# Fitting a helical minibinder to a DUF4440 protein

The binder covers a mixed surface on a DUF4440 domain-containing protein from Xanthomonadales: hydrophobic side chains from a helix and several strands, bordered by polar and charged residues. The binder is a 65-residue minibinder with two helices joined by a loop.

Target sequence: MSLIILERITVMNLSKQQGEIERLENEFWKSIMDGAPEVATAMLTEPAVMVSGHGANKFDHAAYTRMAKDGRYKLTAYEISGMDVVFPRDDVAVASYHVNQKFEQNGKPIEMEVYDTSTWVKLDDRWRCVMHTESAAAPGH

Starting binder: SEEELRAAMARLFAQARWFALALIQEAEEEAEEEGEDPPLSDEAADAIFDFAEEEMMRQIEEELQ

Folding the sequences together gives this model.
């Protein structure tokens, strides 16, 4: 097998795995909008890590499910853009992207832009998210 | 400005839910350590969200000084 052929096979495999990570990220966000936290916890390790402007914490699936079922904040729309995925190892993926989100709180629409990352590991032939970070975009967009 | 305040309020709401996640995890770990595994009541969860929102508001007010 020539080195050129091996390199082409490697590039095609990375592109396929990038597409799978992109699909999983969209499924996770859709689960938030759909109010279906069981879809999200099936893609999470236990524990997983969340980092935002409040701080950093590990959480288990029970805590995520309890938080997700609260009706105070409802995601009504989201748009992911600028996604990039890097693979430091065959079984590790790091995604980064921008999201424009719309929420309802007490019937009032709120719009917010964030920059998010997710760290995925492949366990038992399945990608599972270990860590998600979320940063508010700078004002004045 | 008014736009800056609206952006701060949106950030507050988004971050308050993640802070509430941390508090819920902590409460459930304490219950488990005591040999219990009760789900949080709706009243307890509401109180956690109220507290998280109050703390995010306080932090944003400090940033806007």
């Amino acid at each position: 097998m020539s080195l050129i052929i091996l390199e082409r096979i490697t590039v095609m495999n990375l592109s396929k795995q990038q597409g799978e990570i992109e699909r999983l990220e969209n499924e996770f966000w859709k689960s938030i909008m759909d109010g279906a936290p069981e879809v999200a916890t099936a893609m999470l390790t236990e524990p997983a890590v969340m980092v935002s402007g409040h701080g950093a914490n590990k959480f288990d699936h029970a805590a995520y499910t309890r938080m997700a079922k609260d009706g105070r904040y409802k995601l009504t729309a989201y748009e992911i853009s600028g996604m990039d995925v890097v693979f430091p190892r065959d079984d590790v993926a790091v995604a980064s992207y921008h999201v424009n989100q719309k929420f309802e709180q007490n019937g009032k629409p709120i719009e917010m832009e964030v920059y998010d990352t997710s760290t995925w590991v492949k366990l038992d032939d399945r990608w599972r998210c270990v860590m998600h970070t979320e940063s508010a975009a700078a004002p004045g967009h | 400005s008014e736009e800056e305040l609206r952006a701060a309020m949106a950030r507050l709401f988004a971050q308050a839910r993640w802070f509430a996640l941390a508090l819920i995890q902590e409460a459930e770990e304490e219950a488990e350590e005591e040999g219990e595994d009760p789900p949080l009541s709706d009243e307890a969860a509401d109180a956690i969200f109220d507290f998280a929102e109050e703390e995010m508001m306080r932090q944003i007010e400090e940033e806007l000084q």

All structures here are predicted, and every binding outcome is computed from them rather than measured.

## 1. L12Y

Problem: Is L12Y predicted to leave the binder binding better or worse than the starting design?

Solution: Better. Neither leucine nor tyrosine at this first-helix position keeps a lasting contact with the target. Elsewhere, binder Gln15 gains a hydrogen bond to the backbone of target Gly53, binder Asp46 no longer crowds the like charge of target Asp70, and binder Arg11 leaves target Ala136. Any benefit seems indirect. L12Y is carried forward.

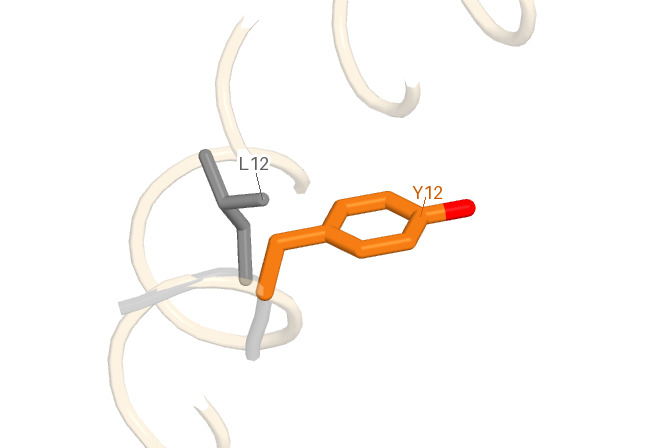
L12Y has no target residue near enough to draw; close-ups show old side chains in gray, new ones in orange and target residues in blue. These views use one predicted model apiece and draw its polar contacts as dashes; the text follows the consensus of the predictions, so the two can differ.

## 2. F19P/E53P

Problem: Claim: F19P/E53P improves predicted binding over the best design so far. Agree or disagree?

Solution: Disagree; it is far worse, with no reliable placement on the target. Binder Phe19 had rested against target His54, while binder Glu53 formed a salt bridge with target Arg72 and hydrogen bonds with Gln105 and Asn106. Proline cannot supply those polar contacts and probably distorts both helices.

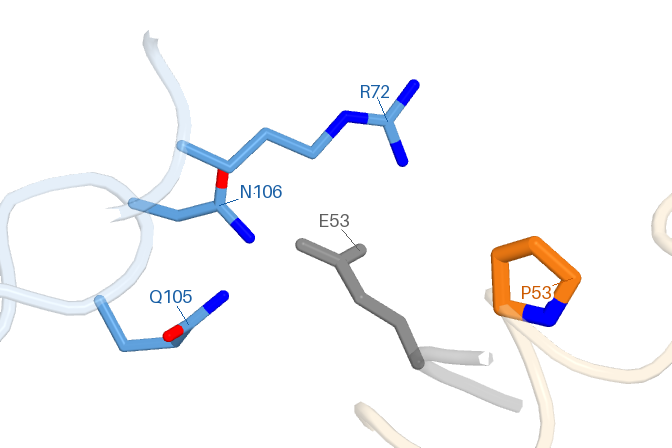
E53P, laid onto the earlier design's pose, with target Arg72, Gln105 and Asn106.

## 3. A10R/E53G

Problem: Which direction does predicted binding move with A10R/E53G?

Solution: Sharply downward, and the complex cannot be modelled with confidence. Binder Ala10 had nestled against target Met112, where arginine may be too bulky. Glycine removes binder Glu53's polar contacts and tends to loosen helices. Either mutation could be responsible.

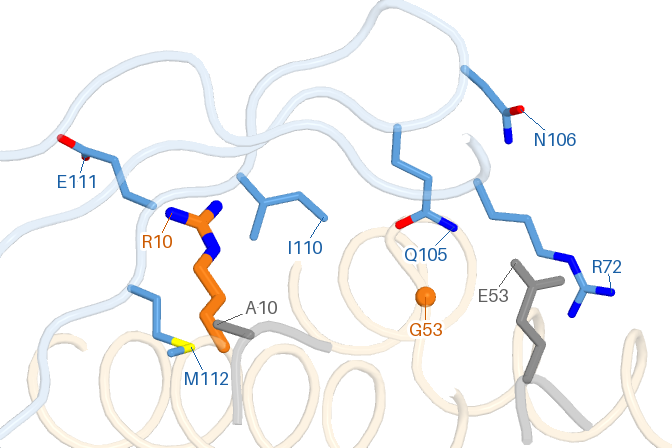
A10R/E53G with nearby target residues, including Arg72, Gln105, Asn106 and Met112.

## 4. R17K/A22G

Problem: Rate R17K/A22G as positive, negative or null for predicted affinity.

Solution: Strongly negative, most likely. In the binder's first helix, Lys17 lies against target Met67 and Tyr73 as arginine did, but Gly22 only grazes target Asn57, where alanine fitted closely. Losing that methyl group and some helix stability is a plausible cause, though this pair alone cannot establish it.

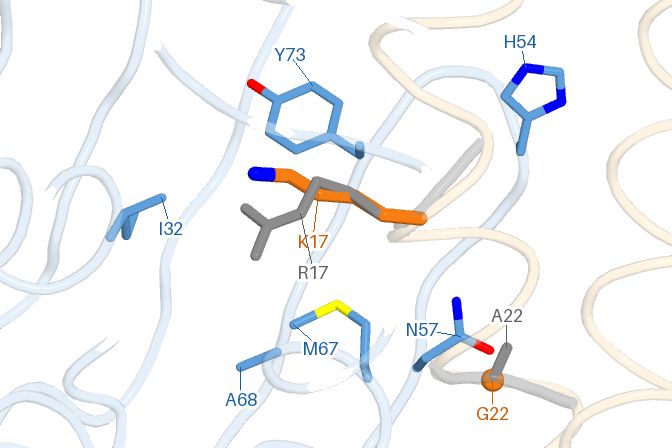
R17K/A22G with nearby target residues, including Asn57, Met67 and Tyr73.

## 5. E53D

Problem: Is the E53D variant expected to bind more tightly or more loosely than the best design so far?

Solution: More loosely. Aspartate keeps the salt bridge to target Arg72 but trades hydrogen bonds with target Gln105 and Asn106 for one with Tyr73. Binder Ala10 also loses target Met112. Since the charge is unchanged, glutamate's extra reach appears to matter.

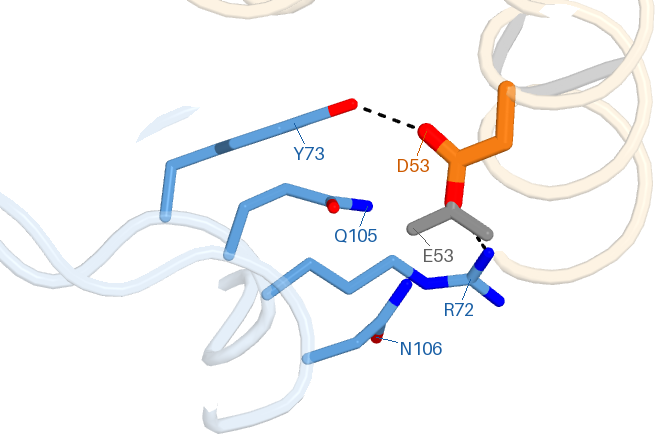
E53D with target Arg72, Tyr73, Gln105 and Asn106.

## 6. R17M/A45E

Problem: Does R17M/A45E strengthen or weaken the modelled complex?

Solution: It weakens it greatly, leaving no trustworthy binding arrangement. Methionine removes the positive charge of binder Arg17, which lay along target Met67 and Tyr73. Glutamate could in principle pair with target Arg66, but may not fit where binder Ala45 sat against it. Their separate effects are unresolved here.

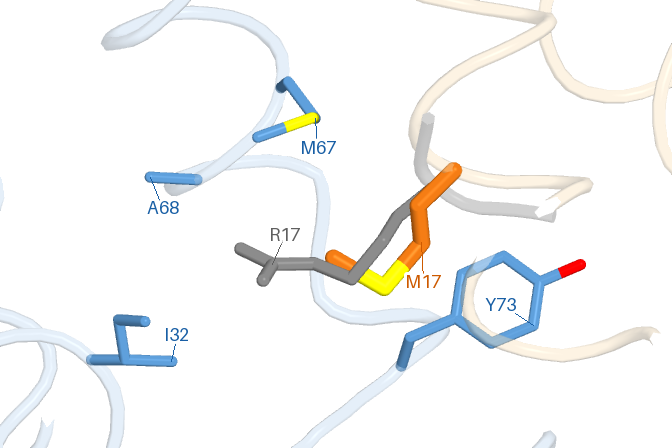
R17M with target Ile32, Met67, Ala68 and Tyr73.

## 7. F19N/D46F

Problem: Does F19N/D46F make predicted binding better or worse than in the best design so far?

Solution: Far worse, and the binder's position becomes uncertain. Asparagine removes the binder's aromatic ring beside target His54. In the second helix, phenylalanine replaces Asp46, which only brushed target Arg72, putting a greasy group near a charged patch. Both are plausible costs.

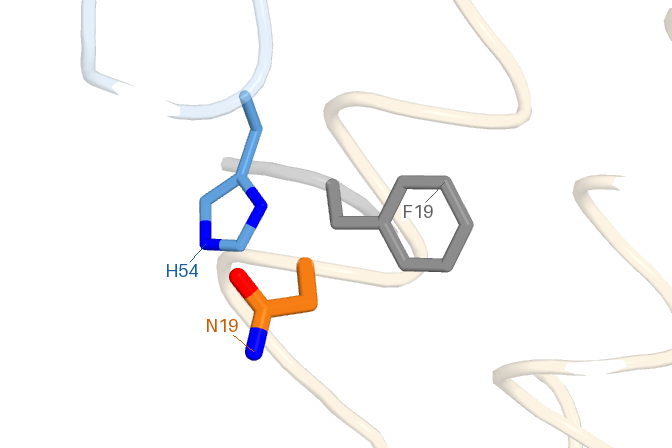
F19N with target His54.

## 8. F51Y

Problem: Claim: F51Y is a better predicted binder than the best design so far. Agree or disagree?

Solution: Disagree; it is about equal. Neither ring at this second-helix position engages the target consistently, so the added hydroxyl has no evident partner there. Binder Arg11 regains target Ala136 without a clear benefit, and the mutation is not kept.

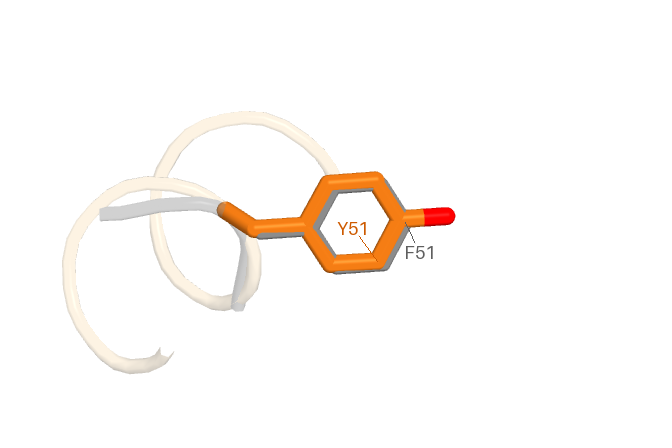
F51Y, with no target residue near enough to draw.

## 9. E4A/M9E

Problem: Which way does computed binding move with E4A/M9E?

Solution: Upward. Binder Met9 hardly reached target Ile110, whereas Glu9 forms a salt bridge with target Lys108. Binder position 4 stays off the interface, and Arg11 returns to target Ala136. The gain comes despite lost links from binder Gln15, Trp18 and Asp42 to target Gly53, Glu134 and Arg66, respectively. The new charge pair is a likely contributor, though it is not tested alone. Both mutations join L12Y.

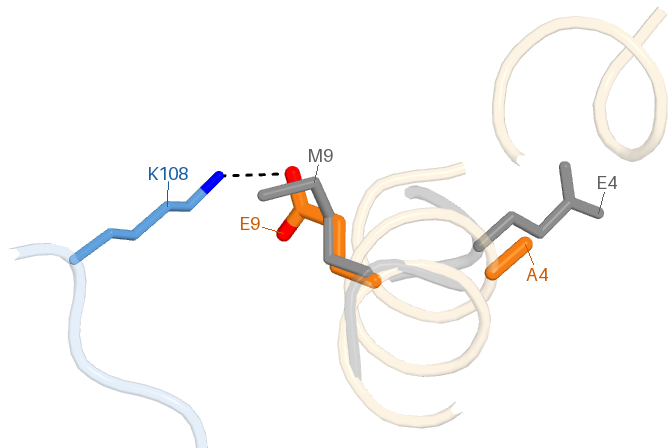
E4A/M9E with target Lys108.

## 10. Q25M/F49D

Problem: Is Q25M/F49D positive, negative or null for predicted affinity?

Solution: Heavily negative, most likely; no dependable complex emerges. Binder Gln25 had touched target Phe59 and Ala63 and hydrogen-bonded to the Asp60 backbone, a bond methionine is poorly equipped to replace. Binder Phe49 had covered target Met67, Asp70 and Arg72. Aspartate there sacrifices hydrophobic bulk and may repel Asp70.

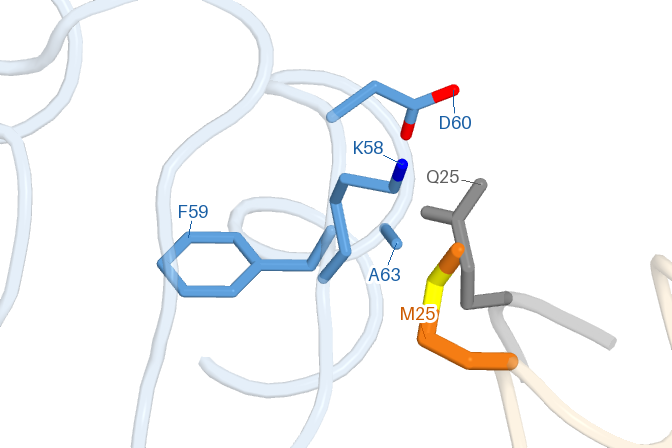
Q25M with target Lys58, Phe59, Asp60 and Ala63.

## 11. R17M

Problem: Would R17M alone be expected to bind more tightly or more loosely than the best design so far?

Solution: Much more loosely. Methionine still meets target Met67 and Tyr73, although binder Phe13 loses target Phe103 and binder Glu28 loses target Ala63. Hydrophobic contact at position 17 seems insufficient. Positive charge may matter, as Arg17's salt bridge to target Glu134 in the starting design suggests, but that bridge is absent from the best design so far.

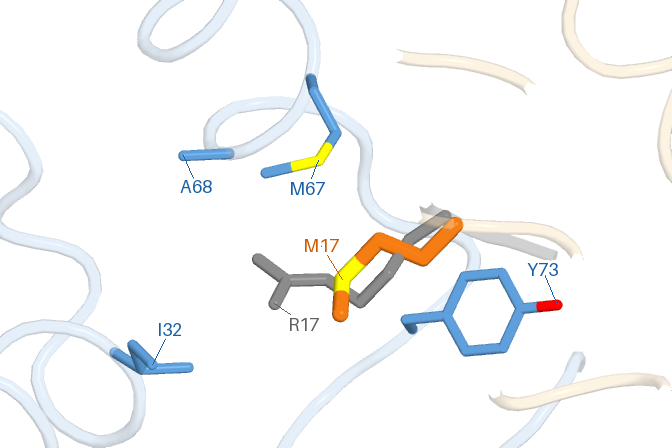
R17M with target Ile32, Met67, Ala68 and Tyr73.

## 12. E9Q/A45G

Problem: Is E9Q/A45G predicted to strengthen or weaken the complex?

Solution: It weakens it substantially. Binder Gln9 reduces the salt bridge with target Lys108 to a hydrogen bond, and binder Gly45 scarcely meets target Arg66. Binder Ala10 and Phe13 lose contacts around target Met112, Phe103 and Ile110. Gains from binder Trp18 to target Glu134 and binder Glu28 to target Ala62 do not compensate. Lost charge and a floppier second helix could both contribute.

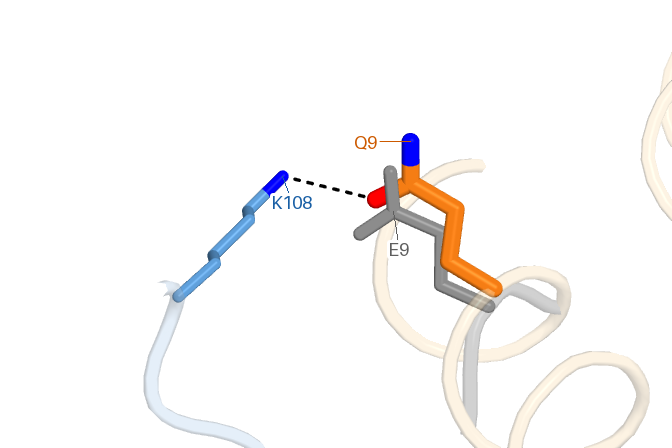
E9Q with target Lys108.

## 13. L40K/D46T

Problem: Does L40K/D46T leave modelled binding better or worse than in the best design so far?

Solution: Worse. In the binder's loop, Lys40 loses the backbone hydrogen bond that leucine made to target Arg66, perhaps through charge repulsion; binder Ser41 and Ala45 also let go of Arg66. Thr46 avoids target Asp70's like charge but gives up aspartate's salt bridge with target Arg72. The hold on these arginines seems to loosen, despite closer contact between binder Glu53 and Arg72.

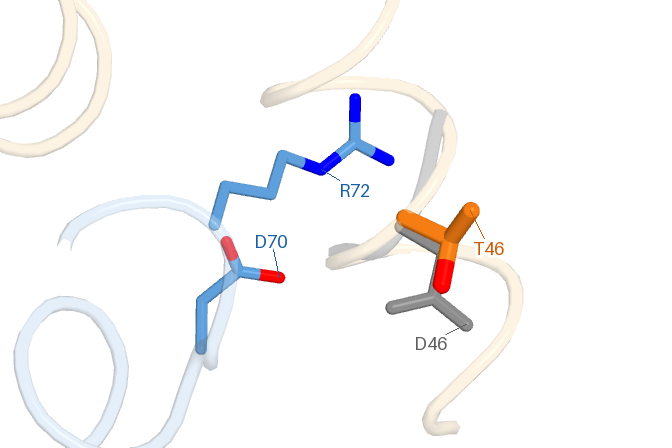
D46T with target Asp70 and Arg72.

## 14. A14S/E28L

Problem: Claim: A14S/E28L has better predicted binding than the best design so far. Agree or disagree?

Solution: Agree. Binder Ser14 keeps alanine's contacts with target Phe103 and Met112. Binder Glu28 had sat near the like charge of target Asp60; leucine removes that conflict and covers target Ala62 as well as Ala63. Binder Gln25 gains a hydrogen bond to Asp60's side chain, and binder Asp42 regains its salt bridge with target Arg66. Leucine offers the clearer explanation, but neither mutation is isolated. Both are carried forward.

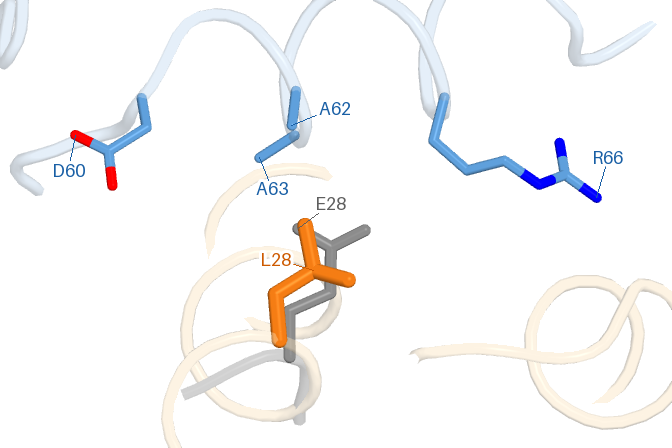
E28L with target Asp60, Ala62, Ala63 and Arg66.

## 15. A52V

Problem: Where does predicted binding go with A52V?

Solution: Steeply downward. Neither side chain has a persistent target contact, yet binder Ala10, Arg11 and Gln15 lose target Met112, Ala136 and His54, respectively. Local contacts do not explain this. Valine, branched and less suited to helices, may alter how the binder's helices fit together.

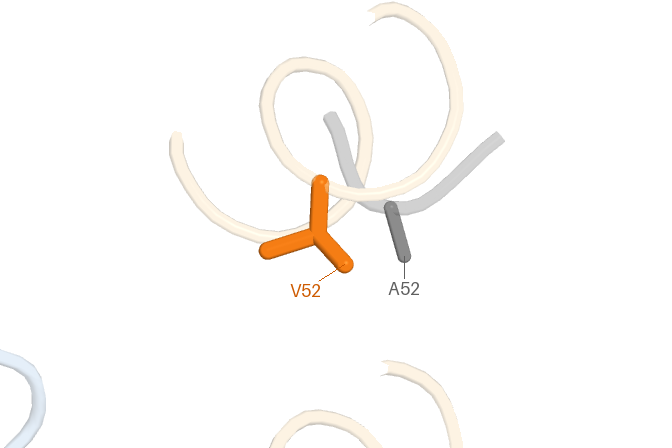
A52V, with the old binder laid onto the new pose and no target residue near enough to draw.

## 16. R6E/R17K

Problem: Rate R6E/R17K as positive, negative or null for expected affinity.

Solution: Null, most likely, so the pair is not kept. Binder position 6 remains off the interface, while Lys17 preserves both the positive charge and the contacts with target Met67 and Tyr73. This tolerance points toward A22G as the problem in design 4, although the backgrounds differ.

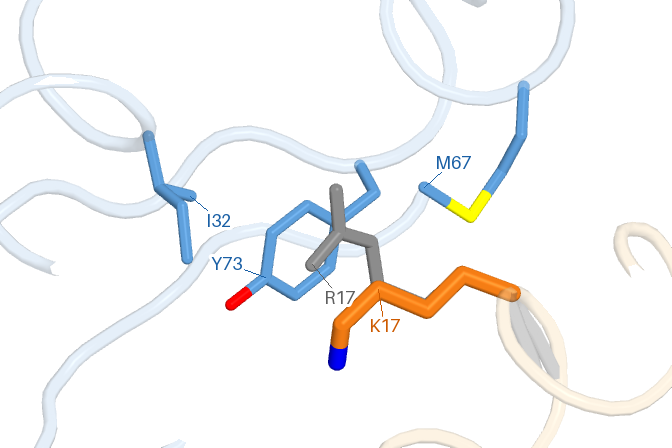
R17K with target Ile32, Met67 and Tyr73.

## What this target wants

Design 14 is the best overall, carrying E4A/M9E/L12Y/A14S/E28L. It is predicted to bind far better than the start, with a confidently modelled interface.

Final binder: SEEALRAAEARYFSQARWFALALIQEALEEAEEEGEDPPLSDEAADAIFDFAEEEMMRQIEEELQ

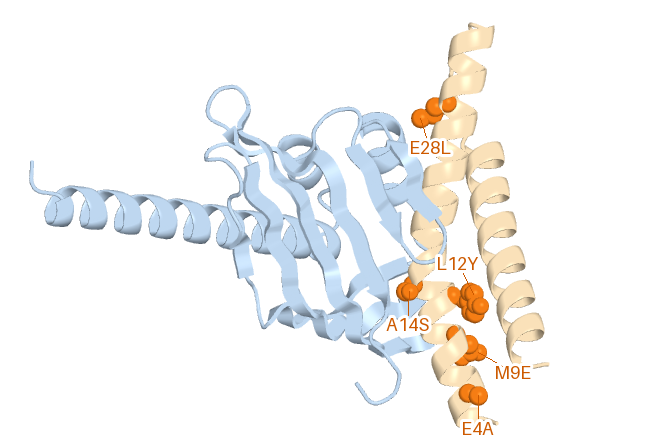
The final complex, with the target pale blue, the binder pale orange and side chains that differ from the start as orange spheres.

The predictions favor a hydrophobic center, with binder Trp18, Leu21, Ile24 and Phe49 around target Met67, flanked by Phe13 on target Ile110 and Phe19 on target His54. This rests mainly on modelled contacts, since none of these positions is mutated alone. Binder position 17 appears to need a long, positive side chain, arginine or lysine.

At the edges, the models favor binder Glu9 facing target Lys108, Asp42 facing target Arg66, and Asp50 and Glu53 facing target Arg72, with glutamate's full length at 53. Near target Asp60, they favor a hydrogen-bonding binder Gln25 and an uncharged, hydrophobic Leu28. Small side chains suit binder positions 10, 14, 22 and 45.

The predictions argue against proline or glycine within the helices, methionine at binder position 17, and like charges facing each other. Positions away from the target also deserve care: the models favor tyrosine over leucine at binder position 12, and alanine over valine at 52.